Biochemist: The target is a DUF2190 family protein, with this sequence: MAKNQRYTHNRHISLTAPAGGAVSGNPYKIGQYVGVAQTSAAAGEKFTLWLDGSYDLTVTGTLTEGQAVYITGANALTATATGNYPFGVANAAKGTGSGVVEVAPFGKITNTAAL

The starting design is an 82-residue minibinder: SFHHYFFLFYVLRNPRRFSRREVRRLIRGLPPHLQDEFLQYMRKAQNPRGISAAVLRRDLRDVERLLFHEMMEMMEEERRRQ

A model of the two together, with the target as the first chain:
Amino acid sequence: MAKNQRYTHNRHISLTAPAGGAVSGNPYKIGQYVGVAQTSAAAGEKFTLWLDGSYDLTVTGTLTEGQAVYITGANALTATATGNYPFGVANAAKGTGSGVVEVAPFGKITNTAAL
Amino acid sequence: SFHHYFFLFYVLRNPRRFSRREVRRLIRGLPPHLQDEFLQYMRKAQNPRGISAAVLRRDLRDVERLLFHEMMEMMEEERRRQ
């Protein structure tokens, strides 16, 4: 075991809440982290982002089981890849429009929008 | 231990009974994210100027949920070892 290890797992991380704050249960991208807020906070305060597991989240667009889900600059989830960042995968199919689906976040991503 | 977690719930509900240094010592074994949120809440509760009672109650509930989750994970780890 490396002597500089601070913690054995990194499934949750405290981060500074973005402009507009953080709301428990909502998805967020903070730099290269993507996940779901476990706590709420005002902008500039710490909140806890969960980087793994799965969550019932509102997503816009048609999804098939195992399809990638993307996050916009406004932290909205969408099936549309172009211009948005990877967020996670849909654990189930969803029809057209906006609706709730089980999503599993990637946790850490490359900070490059999908083509 | 189980008793240590119960004491941490007591600390959260009695913020003015503990100094910042005492709190840091008591939470040192917790995950880093929980240490951060615990200390942030304690600072607010010890000096709540400009903070509504509703925000303090929400923040307390949030930290208690984090602490409860951590206690449950510790108990599950102990159960697996038996």
């Amino acid at each position: 075991m490396a002597k500089n290890q601070r913690y054995t797992h990194n499934r949750h991380i405290s981060l500074t809440a973005p402009a507009g704050g953080a709301v428990s249960g909502n998805p967020y991208k903070i730099g290269q982290y993507v996940g779901v807020a476990q706590t709420s906070a005002a902008a500039g305060e710490k909140f806890t982002l969960w980087l793994d597991g799965s969550y019932d989240l509102t997503v816009t667009g048609t999804l098939t089981e195992g399809q990638a889900v993307y996050i916009t600059g406004a932290n909205a989830l969408t099936a549309t890849a172009t211009g948005n960042y990877p967020f996670g995968v849909a654990n189930a199919a969803k029809g057209t429009g906006s609706g709730v689906v089980e999503v599993a976040p990637f946790g850490k991503i490359t900070n490059t929008a999908a083509l | 231990s189980f008793h240590h977690y119960f004491f941490l719930f007591y600390v959260l509900r009695n913020p003015r009974r503990f100094s910042r240094r005492e709190v840091r010592r008591l939470i040192r074994g917790l995950p880093p994210h929980l240490q951060d949120e615990f200390l942030q809440y304690m600072r607010k509760a010890q000096n709540p100027r400009g903070i509504s009672a509703a925000v303090l109650r929400r923040d307390l509930r949030d930290v208690e949920r984090l602490l409860f989750h951590e206690m449950m994970e510790m108990m599950e780890e102990e159960r697996r070892r038996q």

How does it sit?

Structural biologist: All structures and binding effects here are computed predictions, not experimental measurements. Binder helix 3 lies against target strands, around S14 and E45 to T48. Helix 4 meets the target's Q38 to S40 loop and reaches W50. Each variant is compared with the parent sequence, the best design so far.

Biochemist: What happens with E37H and E70A in the binder?

Structural biologist: E37 hydrogen-bonds to target T39 and T48 and touches F47, while E70 has no stable partner. The modelled interaction gets much weaker, with no reliable placement of the binder. A rigid ring may fit poorly at 37, though the replacements are not separated.

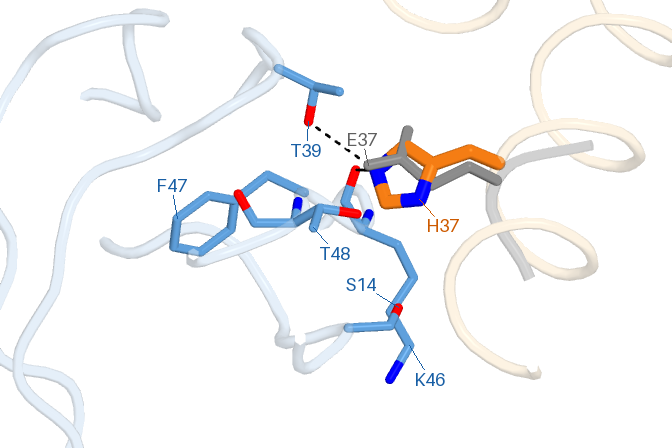
E37H beside target S14, T39, K46, F47 and T48, with the old side chain gray, the new one orange and target residues blue. Each close-up shows one of several predicted models, with close polar atoms joined by dashes; the text goes by what most predictions agree on, which may be fewer bonds.

Biochemist: And D62N with H69K?

Structural biologist: D62 touches target T39 and hydrogen-bonds to the S40 backbone, and H69 rests on target W50. The pair is predicted to be deleterious. Both new residues keep those contacts, and binder R58 gains a salt bridge to target E45, so the contacts do not explain the loss.

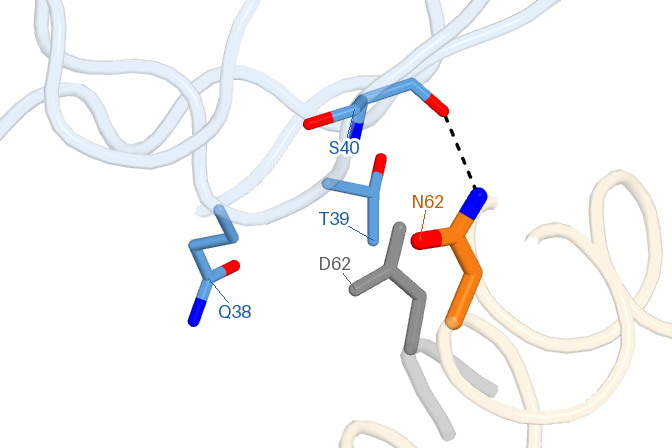
D62N with target Q38, T39 and S40.

Biochemist: What does H33K do?

Structural biologist: H33 nestles against target H12, I13, S14 and T48. With lysine, the modelled interaction becomes far weaker and the docking uncertain. A flexible, charged chain probably covers this strand surface less well than a flat ring.

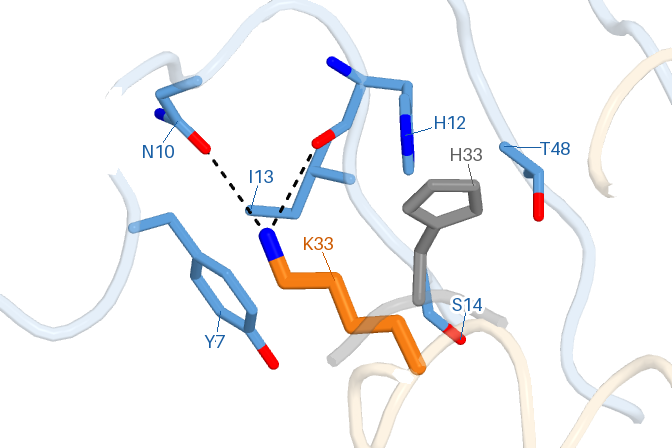
H33K with target Y7, N10, H12, I13, S14 and T48.

Biochemist: How about K44L with R58V?

Structural biologist: K44 forms a salt bridge with target E45, and R58 leans on target S40. This variant is predicted to be strongly deleterious, and no dependable arrangement emerges. Leucine cannot pair with the glutamate's charge, which may contribute.

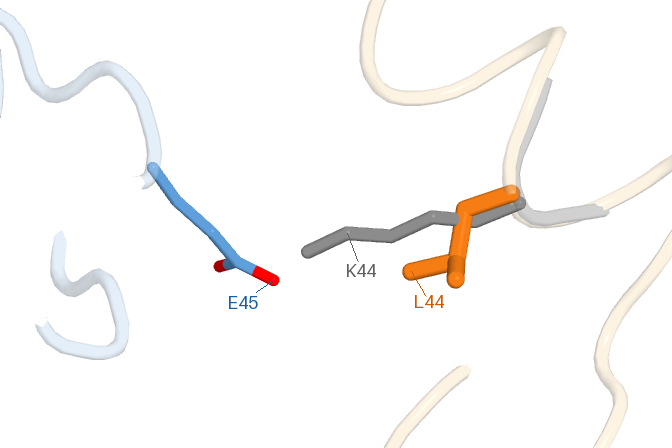
K44L near target E45, with the variant laid onto the parent's pose.

Biochemist: And K44R with R65K?

Structural biologist: K44 has that salt bridge, and R65 hydrogen-bonds to the backbone of target Q38. The modelled interaction weakens sharply, leaving the binder's position unresolved. Both charges are preserved, so reach or hydrogen-bond geometry probably matters at one or both sites.

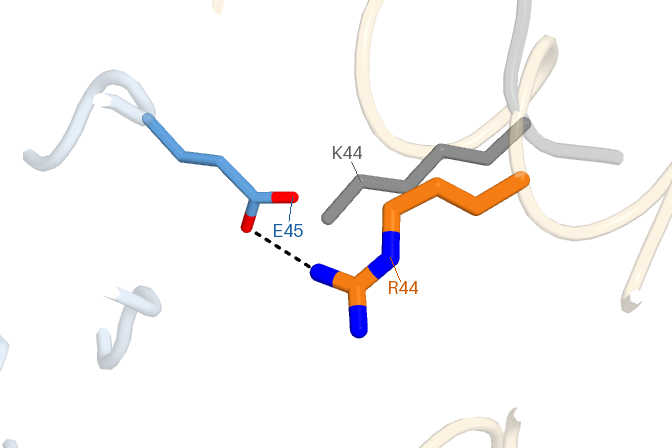
K44R near target E45.

Biochemist: What about L66M and E70Q?

Structural biologist: L66 sits against target Q38, T39 and T48, whereas E70 makes no lasting contact. The result is a much weaker modelled interaction. M66 keeps the same neighbours and Q70 stays free, but binder H69 loses target W50, perhaps because helix 4 shifts.

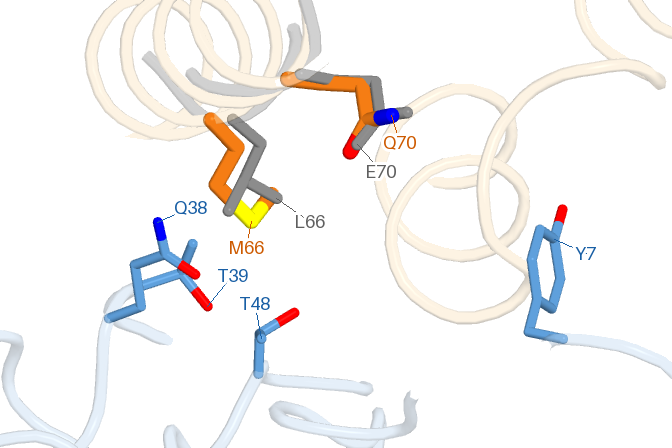
L66M and E70Q with target Y7, Q38, T39 and T48.

Biochemist: How does Q40E fare?

Structural biologist: Binder Q40 lies along target K46 and hydrogen-bonds to its backbone. Glutamate is predicted to be highly deleterious, with no trustworthy pose. If the amide donates to a backbone carbonyl, a carboxylate could not take its place, and target E45 might also repel it.

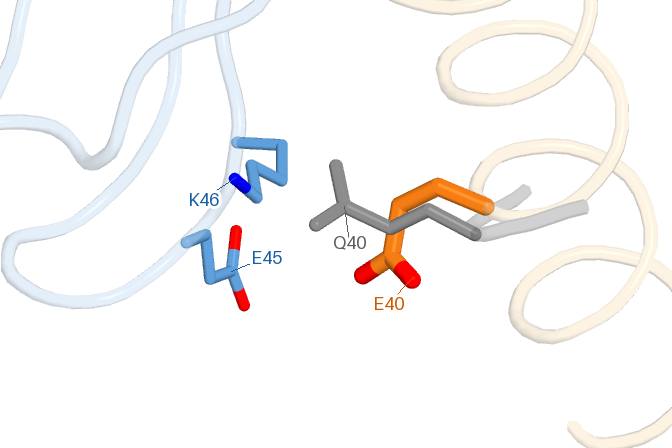
Q40E with target E45 and K46.

Biochemist: And D36E?

Structural biologist: D36 touches target S14 and hydrogen-bonds to it. Here the modelled interaction gets weaker. E36 still touches the serine but loses the bond, suggesting that the extra methylene misplaces the carboxylate.

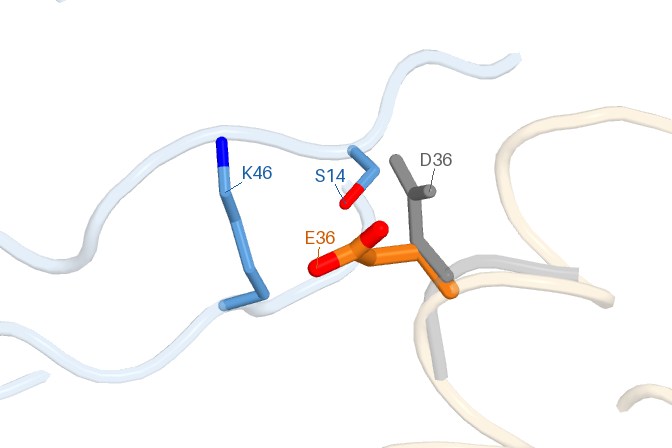
D36E with target S14 and K46.

Biochemist: What comes of H33L with H69L?

Structural biologist: H33 covers target H12 to S14 and T48, and H69 meets target W50. Together the leucines are predicted to be very deleterious, and the binder finds no convincing placement. Hydrophobicity alone may not substitute for a ring, though either site could be responsible.

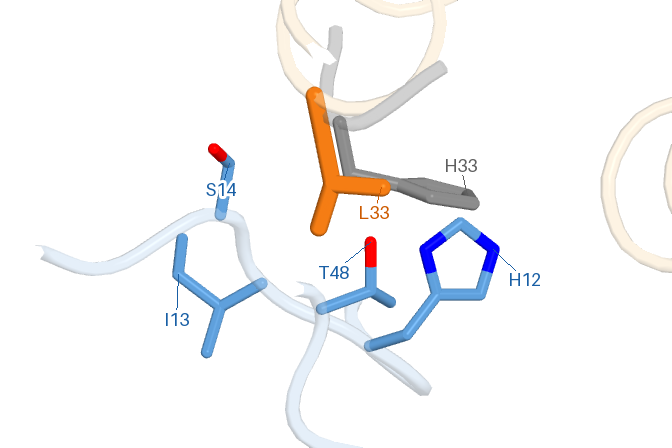
H33L with target H12, I13, S14 and T48.

Biochemist: How about H33Y with E64K?

Structural biologist: H33 covers that same patch, while E64 has no regular target contact. The modelled interaction gets stronger, and this variant becomes the parent sequence. Y33 keeps the histidine's partners, and K64 finds none. A larger aromatic face plausibly covers the strand better, but the charge reversal at 64 could also contribute.

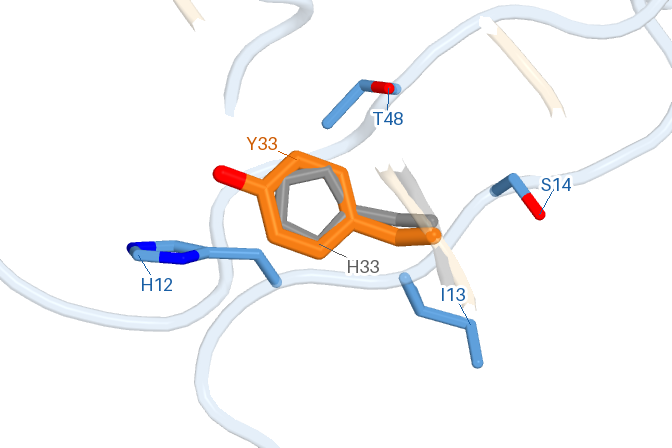
H33Y with target H12, I13, S14 and T48.

Biochemist: What does L66F do?

Structural biologist: In this parent, L66 touches only target T39. Phenylalanine makes the modelled interaction far weaker. It also reaches target Q38 and T48, but binder E37 loses its packing against T39 and F47, and binder D62 loses its bond to the S40 backbone. The ring seems to gain contacts by displacing its neighbours.

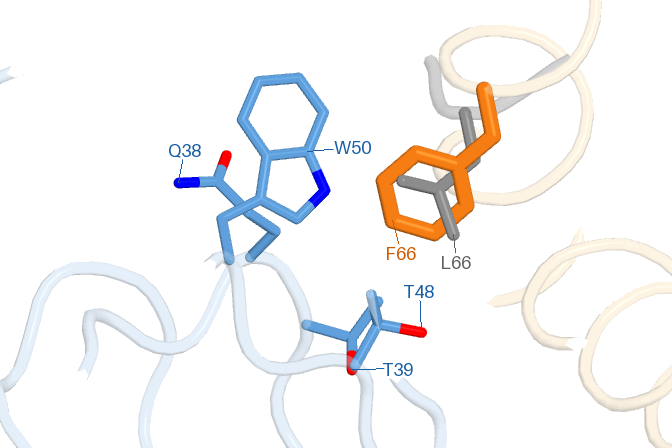
L66F with target Q38, T39, T48 and W50.

Biochemist: And R58M with E73A?

Structural biologist: R58 rests against target S40, and E73 only grazes target R11. The combination is predicted to be strongly deleterious, with no well-defined complex. Losing arginine beside the polar loop may be the cause, but its effect is not isolated.

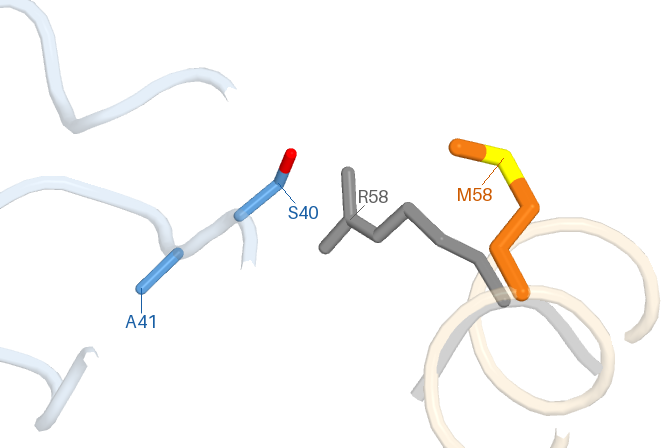
R58M with target S40 and A41.

Biochemist: What happens with E37L?

Structural biologist: E37 hydrogen-bonds to target T39 and T48, including the T48 backbone, and contacts F47. Leucine is predicted to be beneficial and joins Y33 and K64 in the parent sequence. It fits against target K46, F47 and T48, while binder L66 gains contact with W50. Nonpolar packing probably serves better here than hydrogen bonds that require stripping water from a charged group.

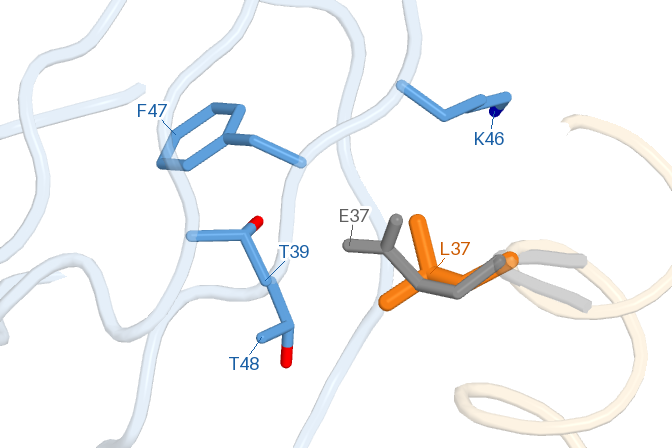
E37L with target T39, K46, F47 and T48.

Biochemist: How does D62T fare?

Structural biologist: D62 still touches target T39 and bonds to the S40 backbone. The modelled interaction is much weaker, and the pose becomes doubtful. Threonine branches close to the main chain and may not reach the loop.

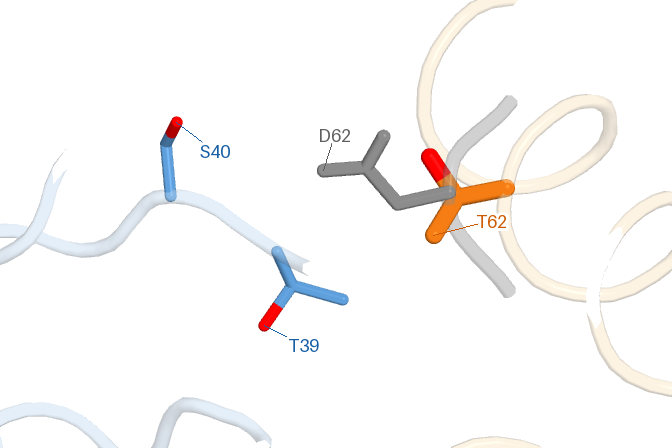
D62T with target T39 and S40.

Biochemist: What about R58Y with D59L?

Structural biologist: R58 contacts target S40, and D59 sits near the similarly negative target E45. This pair is predicted to be highly deleterious, without a reliable docking. Any relief of repulsion is apparently outweighed, possibly by the loss of arginine.

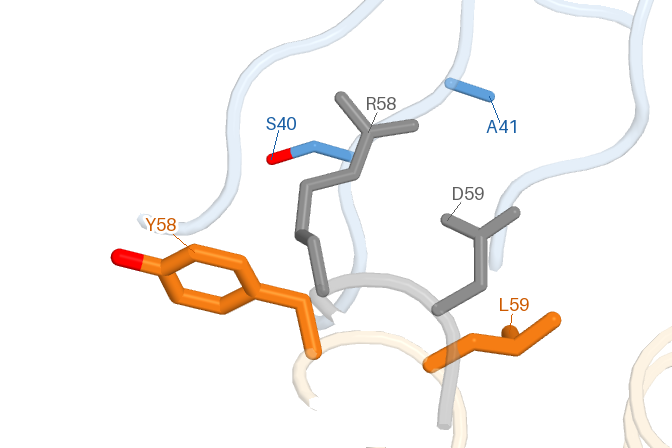
R58Y and D59L with target S40 and A41.

Biochemist: And L37F?

Structural biologist: L37 lies against target K46, F47 and T48. The modelled interaction weakens greatly. F37 touches T39 and T48 but leaves K46 and F47, which suggests, as histidine does, that a ring fits this site poorly.

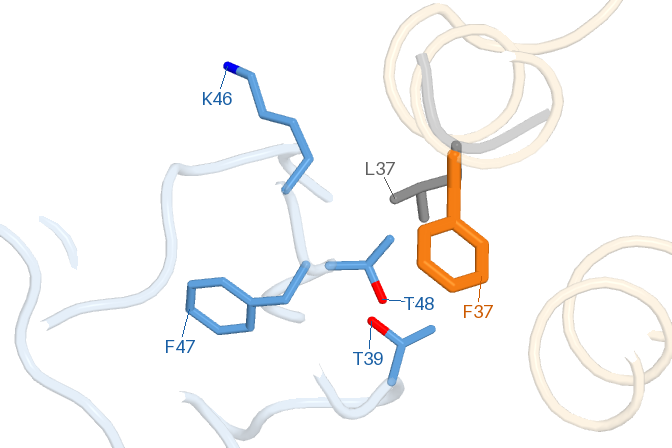
L37F with target T39, K46, F47 and T48.

Biochemist: Which design comes out best?

Structural biologist: The one carrying H33Y, E37L and E64K. Its modelled interaction is far stronger than the starting design's, and its interface is confidently predicted. Its sequence is: SFHHYFFLFYVLRNPRRFSRREVRRLIRGLPPYLQDLFLQYMRKAQNPRGISAAVLRRDLRDVKRLLFHEMMEMMEEERRRQ

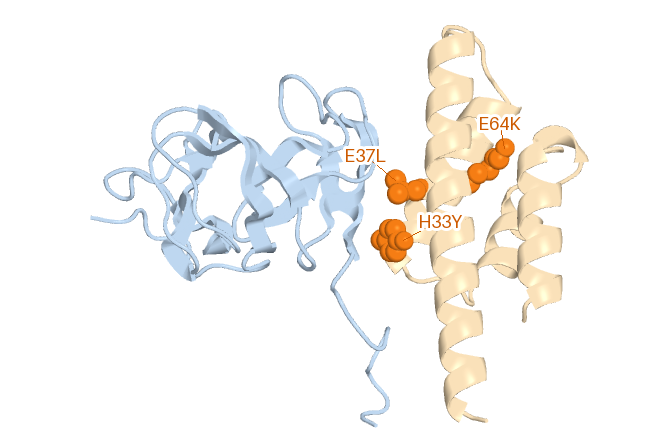
The final complex, with the target pale blue, the binder pale orange and side chains that differ from the start as orange spheres.

Biochemist: So what does this target want from a binder?

Structural biologist: On helix 3, the predictions favor leucine at 37, against target K46 to T48, and probably an aromatic ring at 33, over H12 to S14, although tyrosine is seen only together with K64. They also favor keeping binder D36 for target S14, Q40 for the K46 backbone and D62 for the S40 backbone, with leucine at 66 beside T39. Binder K44, R58, R65 and H69 look worth retaining, though that evidence comes from paired replacements.

The predictions argue against rings at 37, phenylalanine at 66, lysine at 33 and a negative charge at 40. Even conservative replacements at the polar contacts tend to weaken the modelled interaction, so side-chain length and shape deserve as much care as charge.